# Side-chain changes in a minibinder against a LysR substrate-binding domain

The target is a LysR substrate-binding domain-containing protein from Gammaproteobacteria.

Target sequence: MARAPQLETELHHGMSGSVLNRIEQGDLDVGFYLSPPGQGPGLEREQGHETLAWRELTHFDYHVIAPAGWEKRLIDTRWEHLATLPWIVTPQDSAHHRLLKQALAKSGAMPNRVAQVDQEACMLDLVRAGVGLSLARDALAMAERQESGLAVADNIRLPCALSFIWRHDSAAEPTVNAALSTLDEVWPHRLD

Starting binder sequence: MSPRRREPSEVIDDPYFRRIEATLAPGMGRLRLAIASSDLDYGEEVDPARGRITVWINTREPAR

Structure prediction before any mutation:
Amino acid sequence: MARAPQLETELHHGMSGSVLNRIEQGDLDVGFYLSPPGQGPGLEREQGHETLAWRELTHFDYHVIAPAGWEKRLIDTRWEHLATLPWIVTPQDSAHHRLLKQALAKSGAMPNRVAQVDQEACMLDLVRAGVGLSLARDALAMAERQESGLAVADNIRLPCALSFIWRHDSAAEPTVNAALSTLDEVWPHRLD
Amino acid sequence: MSPRRREPSEVIDDPYFRRIEATLAPGMGRLRLAIASSDLDYGEEVDPARGRITVWINTREPAR
């Protein structure tokens, strides 16, 4: 193959909080990021960091999943009740953790943590094993209900926003501008 | 850099996967793009010879 152009395209992966921090620090340029809707990059933790820009692209939901057989415990449930049940949580930088924290903030409850895992597959193994509740994206929650018989709290939905984020002062850089220009072609309306 | 990829053929015709594609001209510079992959269902393709990066993200919500 002929030598690649002078351009370098790098694709990096991580948890939402890690992605945010690395873009803010200048280690990365742009990224896809998950947060509760309307909050952007979680600016209240980063005082004086109005340097990040974002554009919400779309929403999807997380659901509460639970071991098979827990269906009756979840009928018409509330967050206060859910908090008393055993929870499998994820690290602070994950969207999962941030969504759970926000959902419980209104009630003032703390989740009864019985395990922490940093991989979704491990979380699912523990739920299937009967260890506790957790959060799963819509598609995953429905697949696990169908395939593994896991219980889902039908009256609970946690909206999550997918956003594209960049440093505000980088929008005119040719590479960042190229990425932003394609957003209007693919994602034709904004979520307000 | 060997990202976790779904084959483009698995996602290119799926209406619930939305696509962003950046093509960078020579001399334009570097683009370092991040995906919160632990939280997303996605596909990806990098074509360094053409300066192109494509990401597909599943935005589908399941039926109730």

All structures and binding outcomes described here are computational predictions, and none has been measured.

## 1. Candidate R32Q

R32Q ranks worse than the starting design, which remains the running best. In the binder's second strand, R32 forms a salt bridge with target D29, hydrogen-bonds to the backbone of target G26 and D27, and lies against target E10 and L28. Glutamine is shorter and uncharged, so it cannot form the salt bridge and may not reach the backbone groups. This explanation is tentative, because the candidate cannot be placed on the target with confidence.

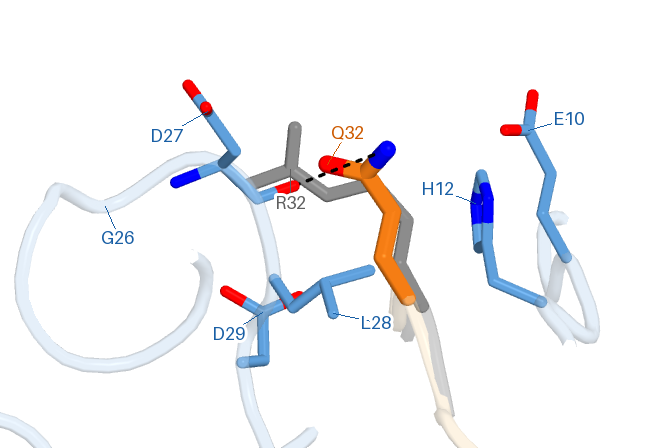
R32Q near target E10, G26, D27, L28 and D29, with the old side chain in gray, the new one in orange and target residues in blue. These views use one predicted model apiece and draw its polar contacts as dashes; a bond that most other predictions lack is treated as absent in the text.

## 2. Candidate A22V

Predicted affinity increases greatly with A22V, and this candidate becomes the running best. The alanine, in the binder's first strand, only grazes target A179, whereas valine rests against A178, A179 and T182 on a target helix. Binder R18 also gains contact with target V186. Valine suits a strand, and its added methyl groups probably fill space left open by the small side chains of the helix.

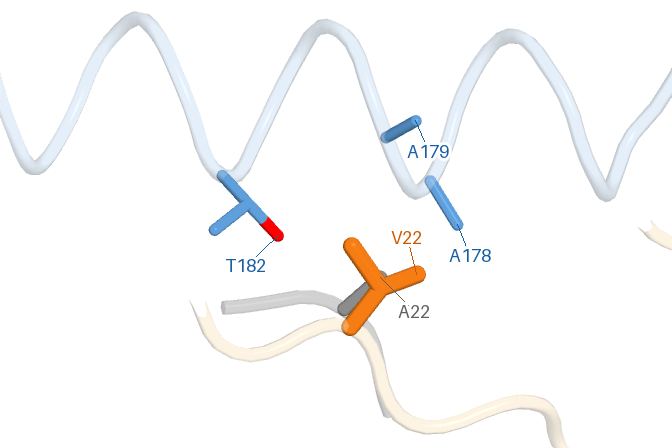
A22V beside target A178, A179 and T182.

## 3. Candidate A34L

A34L is predicted to impair binding and is not kept. Binder A34, in the second strand, touches target V19 while its backbone pairs with target V30 and F32. Leucine preserves these interactions and also reaches target H12, H13 and L28, while binder T59 loses contact with target W187. The added contacts may reflect crowding, since a strand held by backbone hydrogen bonds has little freedom to make room for a large side chain.

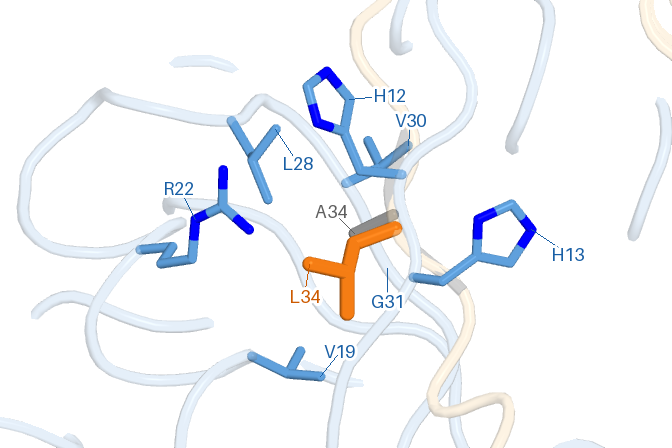
A34L among target H12, H13, V19, L28 and V30.

## 4. Candidate A34T

A34T ranks about level with the running best, so alanine stays. Threonine keeps the backbone pairing and the contact with target V19, and adds contacts with target H12 and L28. Elsewhere, binder M1 meets target Q119, and binder D39 no longer rests on target A95. Together with the leucine result, this suggests a site that accepts a little more bulk without rewarding it.

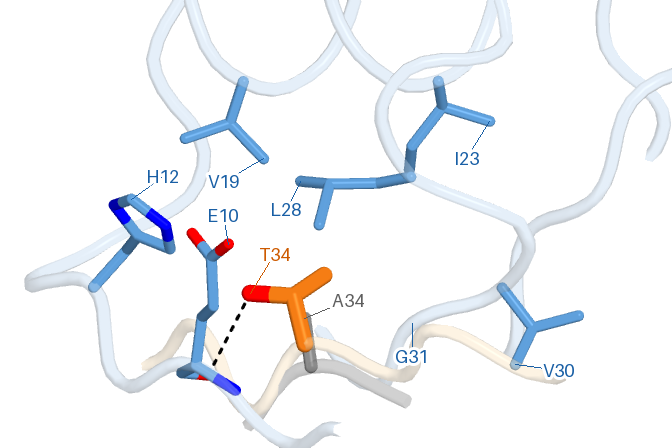
A34T among target H12, V19, L28 and V30.

## 5. Candidate E21S/R60D

The E21S/R60D candidate is predicted to bind better, and both changes join A22V in the running best. Binder R60, in a loop near the C-terminus, has no stable target partner, but aspartate there lies against target F60 and forms a salt bridge with target R137. In the first strand, binder E21 makes a backbone hydrogen bond to target T182, which the serine only brushes.

Binder A36 also gains contact with target Y33 and binder S38 pairs with the backbone of target G14, while binder T59 parts from target W187. Replacing a positive charge with a negative one beside a target arginine is a plausible source of the gain, although neither change is tested alone.

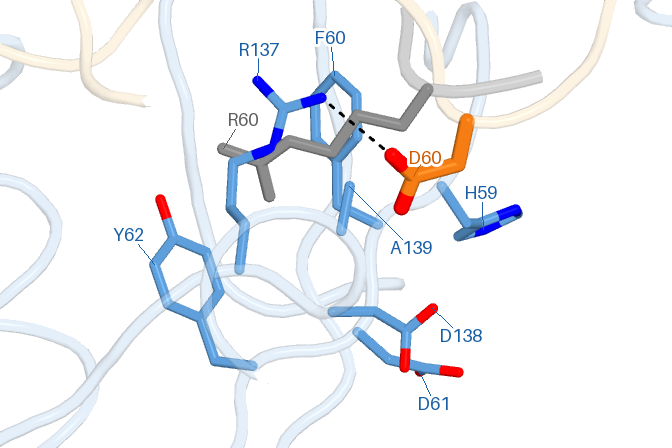
R60D near target F60, Y62, R137 and A139.

## 6. Candidate I53V

With I53V, predicted affinity is essentially unchanged, and isoleucine is retained. Either side chain, projecting from the binder's fourth strand, contacts target T9 and L11. Binder N58 gains a hydrogen bond to target R137, while binder R18 loses one to the backbone of target V186. The smaller β-branched residue appears sufficient to cover this patch.

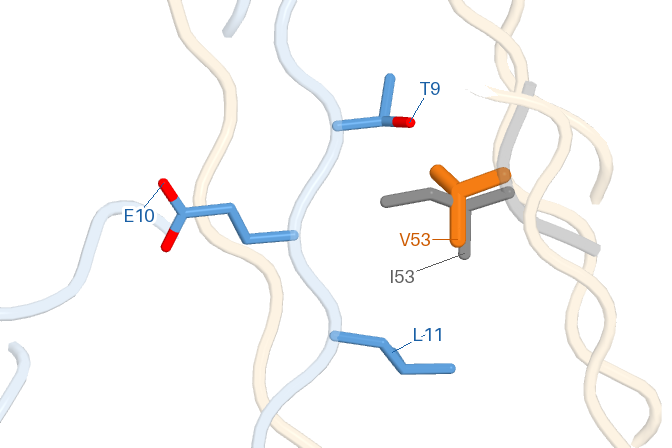
I53V against target T9, E10 and L11.

## 7. Candidate G51V

G51V ranks far worse and is set aside. The glycine, in the binder's fourth strand, makes only glancing contact with target T9, and the valine candidate yields no reliable bound arrangement, so contacts cannot explain the loss. Glycine may be needed because space is tight, or because the binder's backbone adopts angles here that valine tolerates poorly.

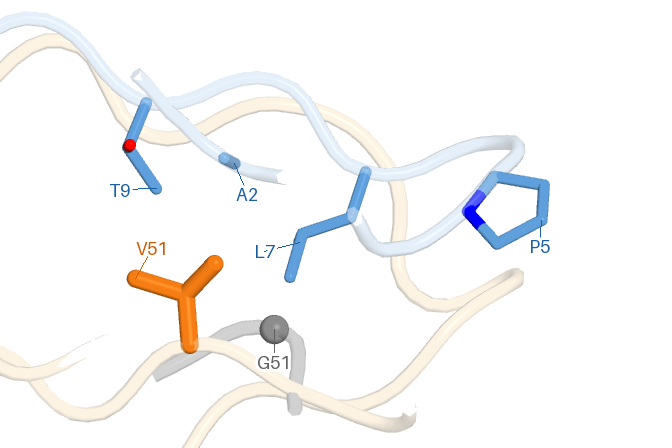
G51V near target A2, P5, L7 and T9.

## 8. Candidate R18F/D39W

R18F/D39W is expected to hurt binding severely, and neither change is carried forward. Binder D39, in the loop after the second strand, hydrogen-bonds to the side chain of target S16 and the backbone of target S16 and A95. Tryptophan gives up these bonds and lies instead against target T90, H96, Q119, E120 and M123. The neighboring binder residues S37 and S38 lose their hydrogen bonds to target G14.

At binder position 18, in the first strand, phenylalanine still touches target W187 but lacks the arginine's packing and hydrogen bond with target V186. Gains elsewhere, including a hydrogen bond from binder Y42 to target H13, do not compensate. Disruption of the polar loop is a likely cause, but the effects of the two changes cannot be separated.

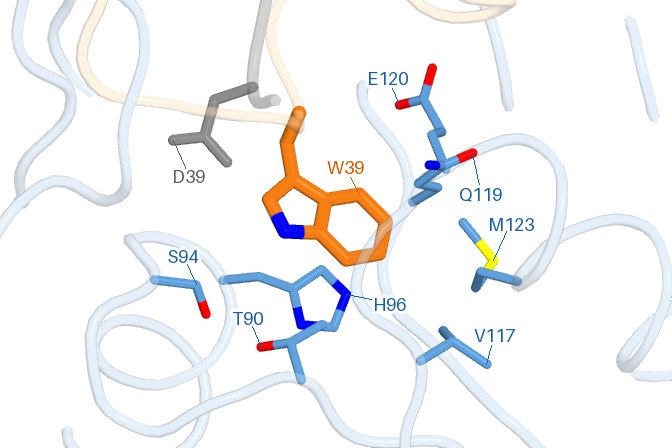
D39W among target T90, H96, Q119, E120 and M123.

## 9. Candidate I20F

I20F is predicted to improve binding and enters the running best. From the binder's first strand, isoleucine contacts target F32, T182, V186 and W187. Phenylalanine leaves V186 but keeps the others and extends to target F164, A179 and L183. Binder V55 gains contact with target L11 and F32, although binder V22 loses target A179 and T182. The ring probably fills this largely hydrophobic, aromatic-lined pocket more completely than isoleucine does.

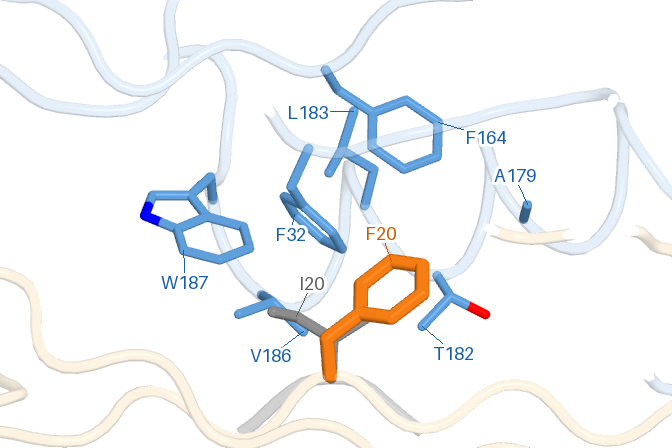
I20F among target F32, F164, A179, T182, L183 and W187.

## 10. Candidate V55I

V55I makes no appreciable difference to the ranking and is not adopted. Valine in the binder's fourth strand touches target L11 and F32, whereas isoleucine touches only F32. Binder L33 also loses contact with both residues, and binder R18 with target V186. The extra carbon seems to rearrange the local packing without improving it.

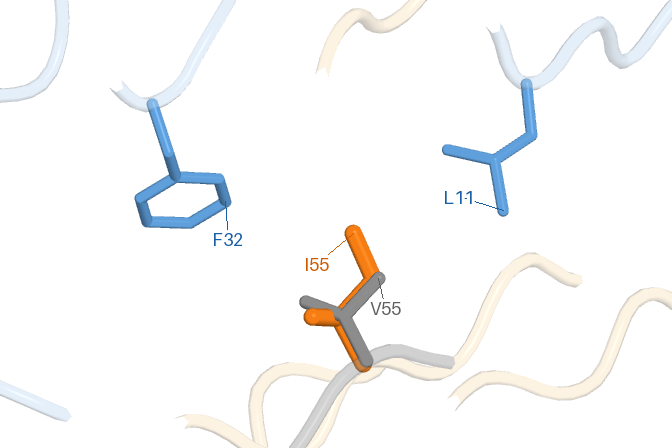
V55I beside target L11 and F32.

## 11. Candidate D39F/D60L

Predicted affinity decreases sharply with D39F/D60L, so both aspartates stay. Phenylalanine at binder position 39 loses the hydrogen bonds to target S16 and A95 and shifts to target T90, H96, Q119 and E120, with a backbone hydrogen bond to target R137. As with tryptophan, binder S37 and S38 lose their bonds to target G14. Leucine at binder position 60 still touches target F60 but cannot form the salt bridge with target R137.

Binder V22 regains target A179 and T182, but this does not rescue the candidate. Nonpolar surface appears to be a poor substitute for these directional interactions, though each change's share of the loss is unknown.

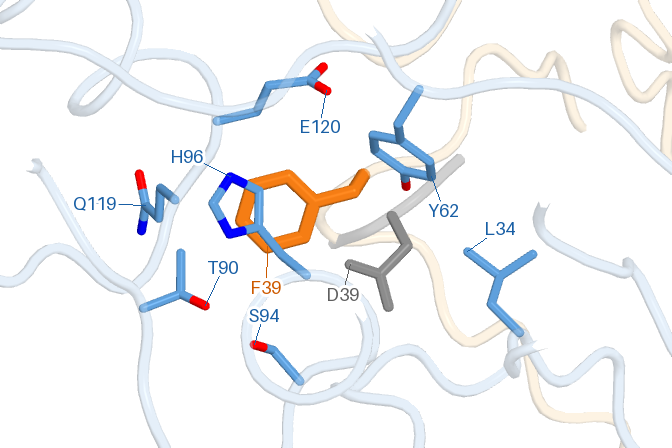
D39F near target T90, H96, Q119 and E120.

## 12. Candidate R18P

The R18P candidate is predicted to bind about as well as the running best, which keeps its arginine. Proline retains contact with target W187 but not V186, and binder N58 gains a hydrogen bond to target R137. Proline often disturbs strands because it lacks a backbone amide hydrogen, so its tolerance suggests that this position makes few demands. It also hints that losing the arginine is not the main problem in R18F/D39W.

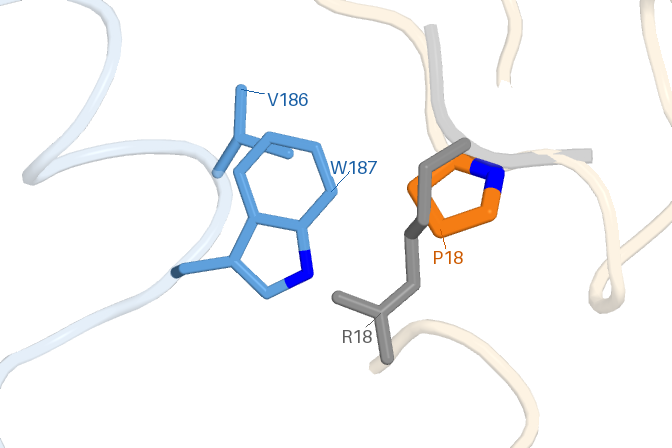
R18P beside target V186 and W187.

## 13. Candidate A49K/N58S

A49K/N58S leaves the ranking much as it is, and neither change is kept. Binder A49, in a loop, only skims target P5, and lysine finds no lasting partner. Binder N58, in the fourth strand, hydrogen-bonds through its backbone to target R137, whereas serine makes just faint contact with target F60 and R137. Binder R18 also loses target V186. Unless the changes offset each other, both side chains seem peripheral.

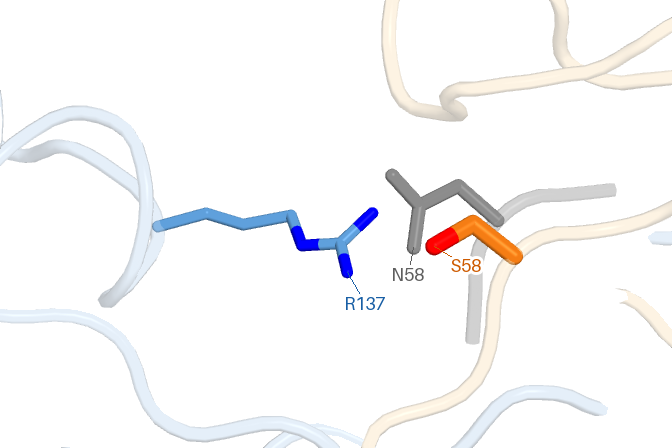
N58S beside target R137.

## 14. Candidate M28I

M28I is expected neither to help nor to hurt, and methionine remains. In the loop between the binder's first two strands, both residues rest on target P174 and T175. This surface apparently accepts a flexible or a branched hydrophobic side chain equally well.

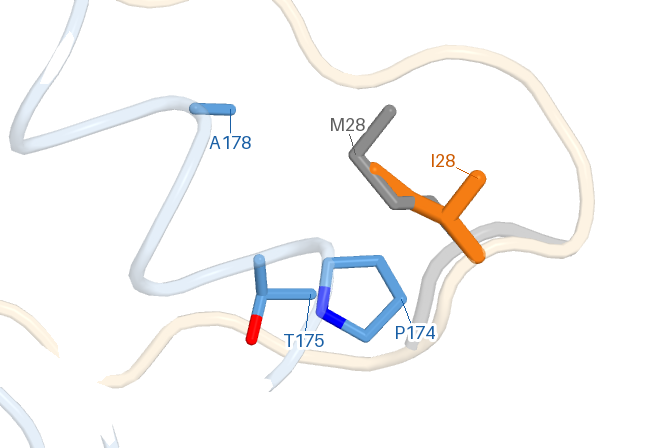
M28I near target P174, T175 and A178.

## 15. Candidate E61D

Predicted binding holds steady with E61D, leaving the running best unchanged. Binder E61, in the C-terminal loop, scarcely reaches target T58, and the shorter aspartate has no persistent target contact. The charge is conserved, and there is probably little interaction to lose.

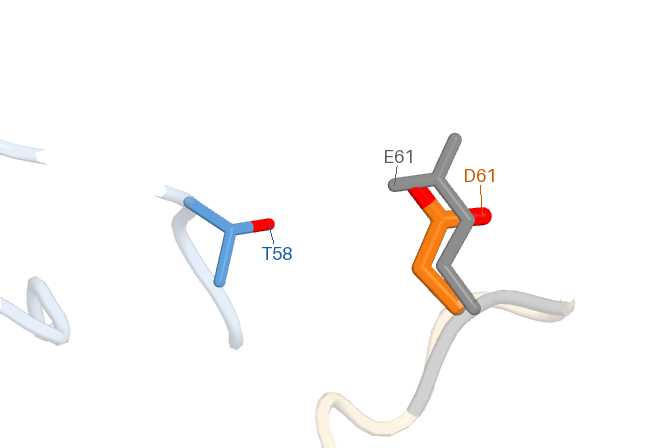
E61D near target T58.

## 16. Candidate P48N/I57W

P48N/I57W is predicted to bind far worse and is not kept. Binder P48, in a loop, lies against target Q6, whereas asparagine hydrogen-bonds to target T9. In the fourth strand, binder I57 contacts target F32, and tryptophan reaches target L162 and W187 as well. Binder L40 shifts from target L162 to target F60, binder M28 loses target T175, and binder S37 loses a hydrogen bond to target G14.

The large indole may displace neighbors that are already well seated, and removing proline may loosen its loop. Either or both could account for the result.

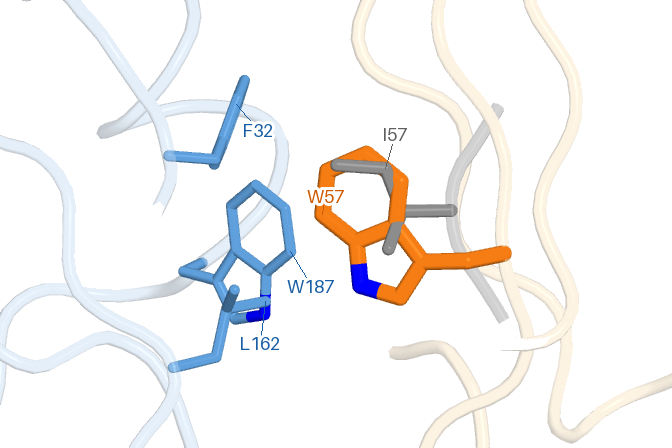
I57W among target F32, L162 and W187.

## The best design and what the predictions favor

The best design overall carries I20F/E21S/A22V/R60D. It ranks far better than the start, and its interface is predicted with confidence.

Final binder sequence: MSPRRREPSEVIDDPYFRRFSVTLAPGMGRLRLAIASSDLDYGEEVDPARGRITVWINTDEPAR

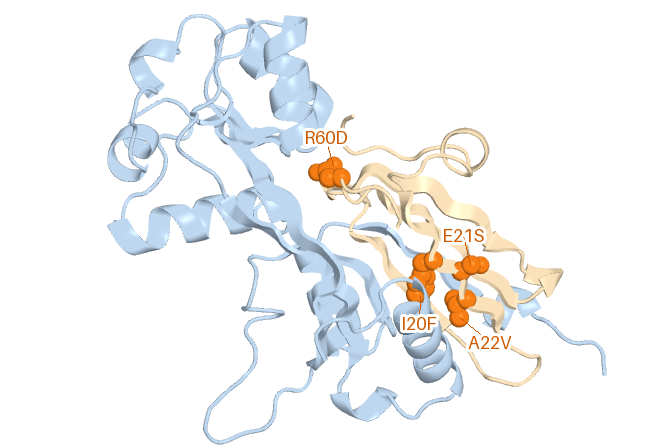
The final complex, with the target in pale blue, the binder in pale orange and the side chains that differ from the start as orange spheres.

The modelled interface centers on binder residues 31 to 38, whose backbone pairs with target E8 to G14 on one side and target D29 to F32 on the other. Within this stretch, the predictions favor arginine at binder position 32, opposite target D29, and a small residue at 34, where alanine or threonine is preferable to leucine.

Added hydrophobic bulk is favored on the binder's first strand, with phenylalanine at 20 in the pocket lined by target F32, F164 and W187, and valine at 22 against the helix around target A178. Binder positions 28, 53 and 55 accept similar hydrophobic replacements, and 18, 49, 58 and 61 also appear tolerant.

In the binder's loops, the predictions favor aspartate at 39, facing target S16 and A95, and at 60, facing target R137, although this evidence comes from paired changes. They argue against valine in place of binder G51 and, again from paired changes, against aromatic residues at 39 and the combination P48N/I57W. Overall, they favor larger side chains only where space appears to be available and the surrounding hydrogen bonds and salt bridges stay intact.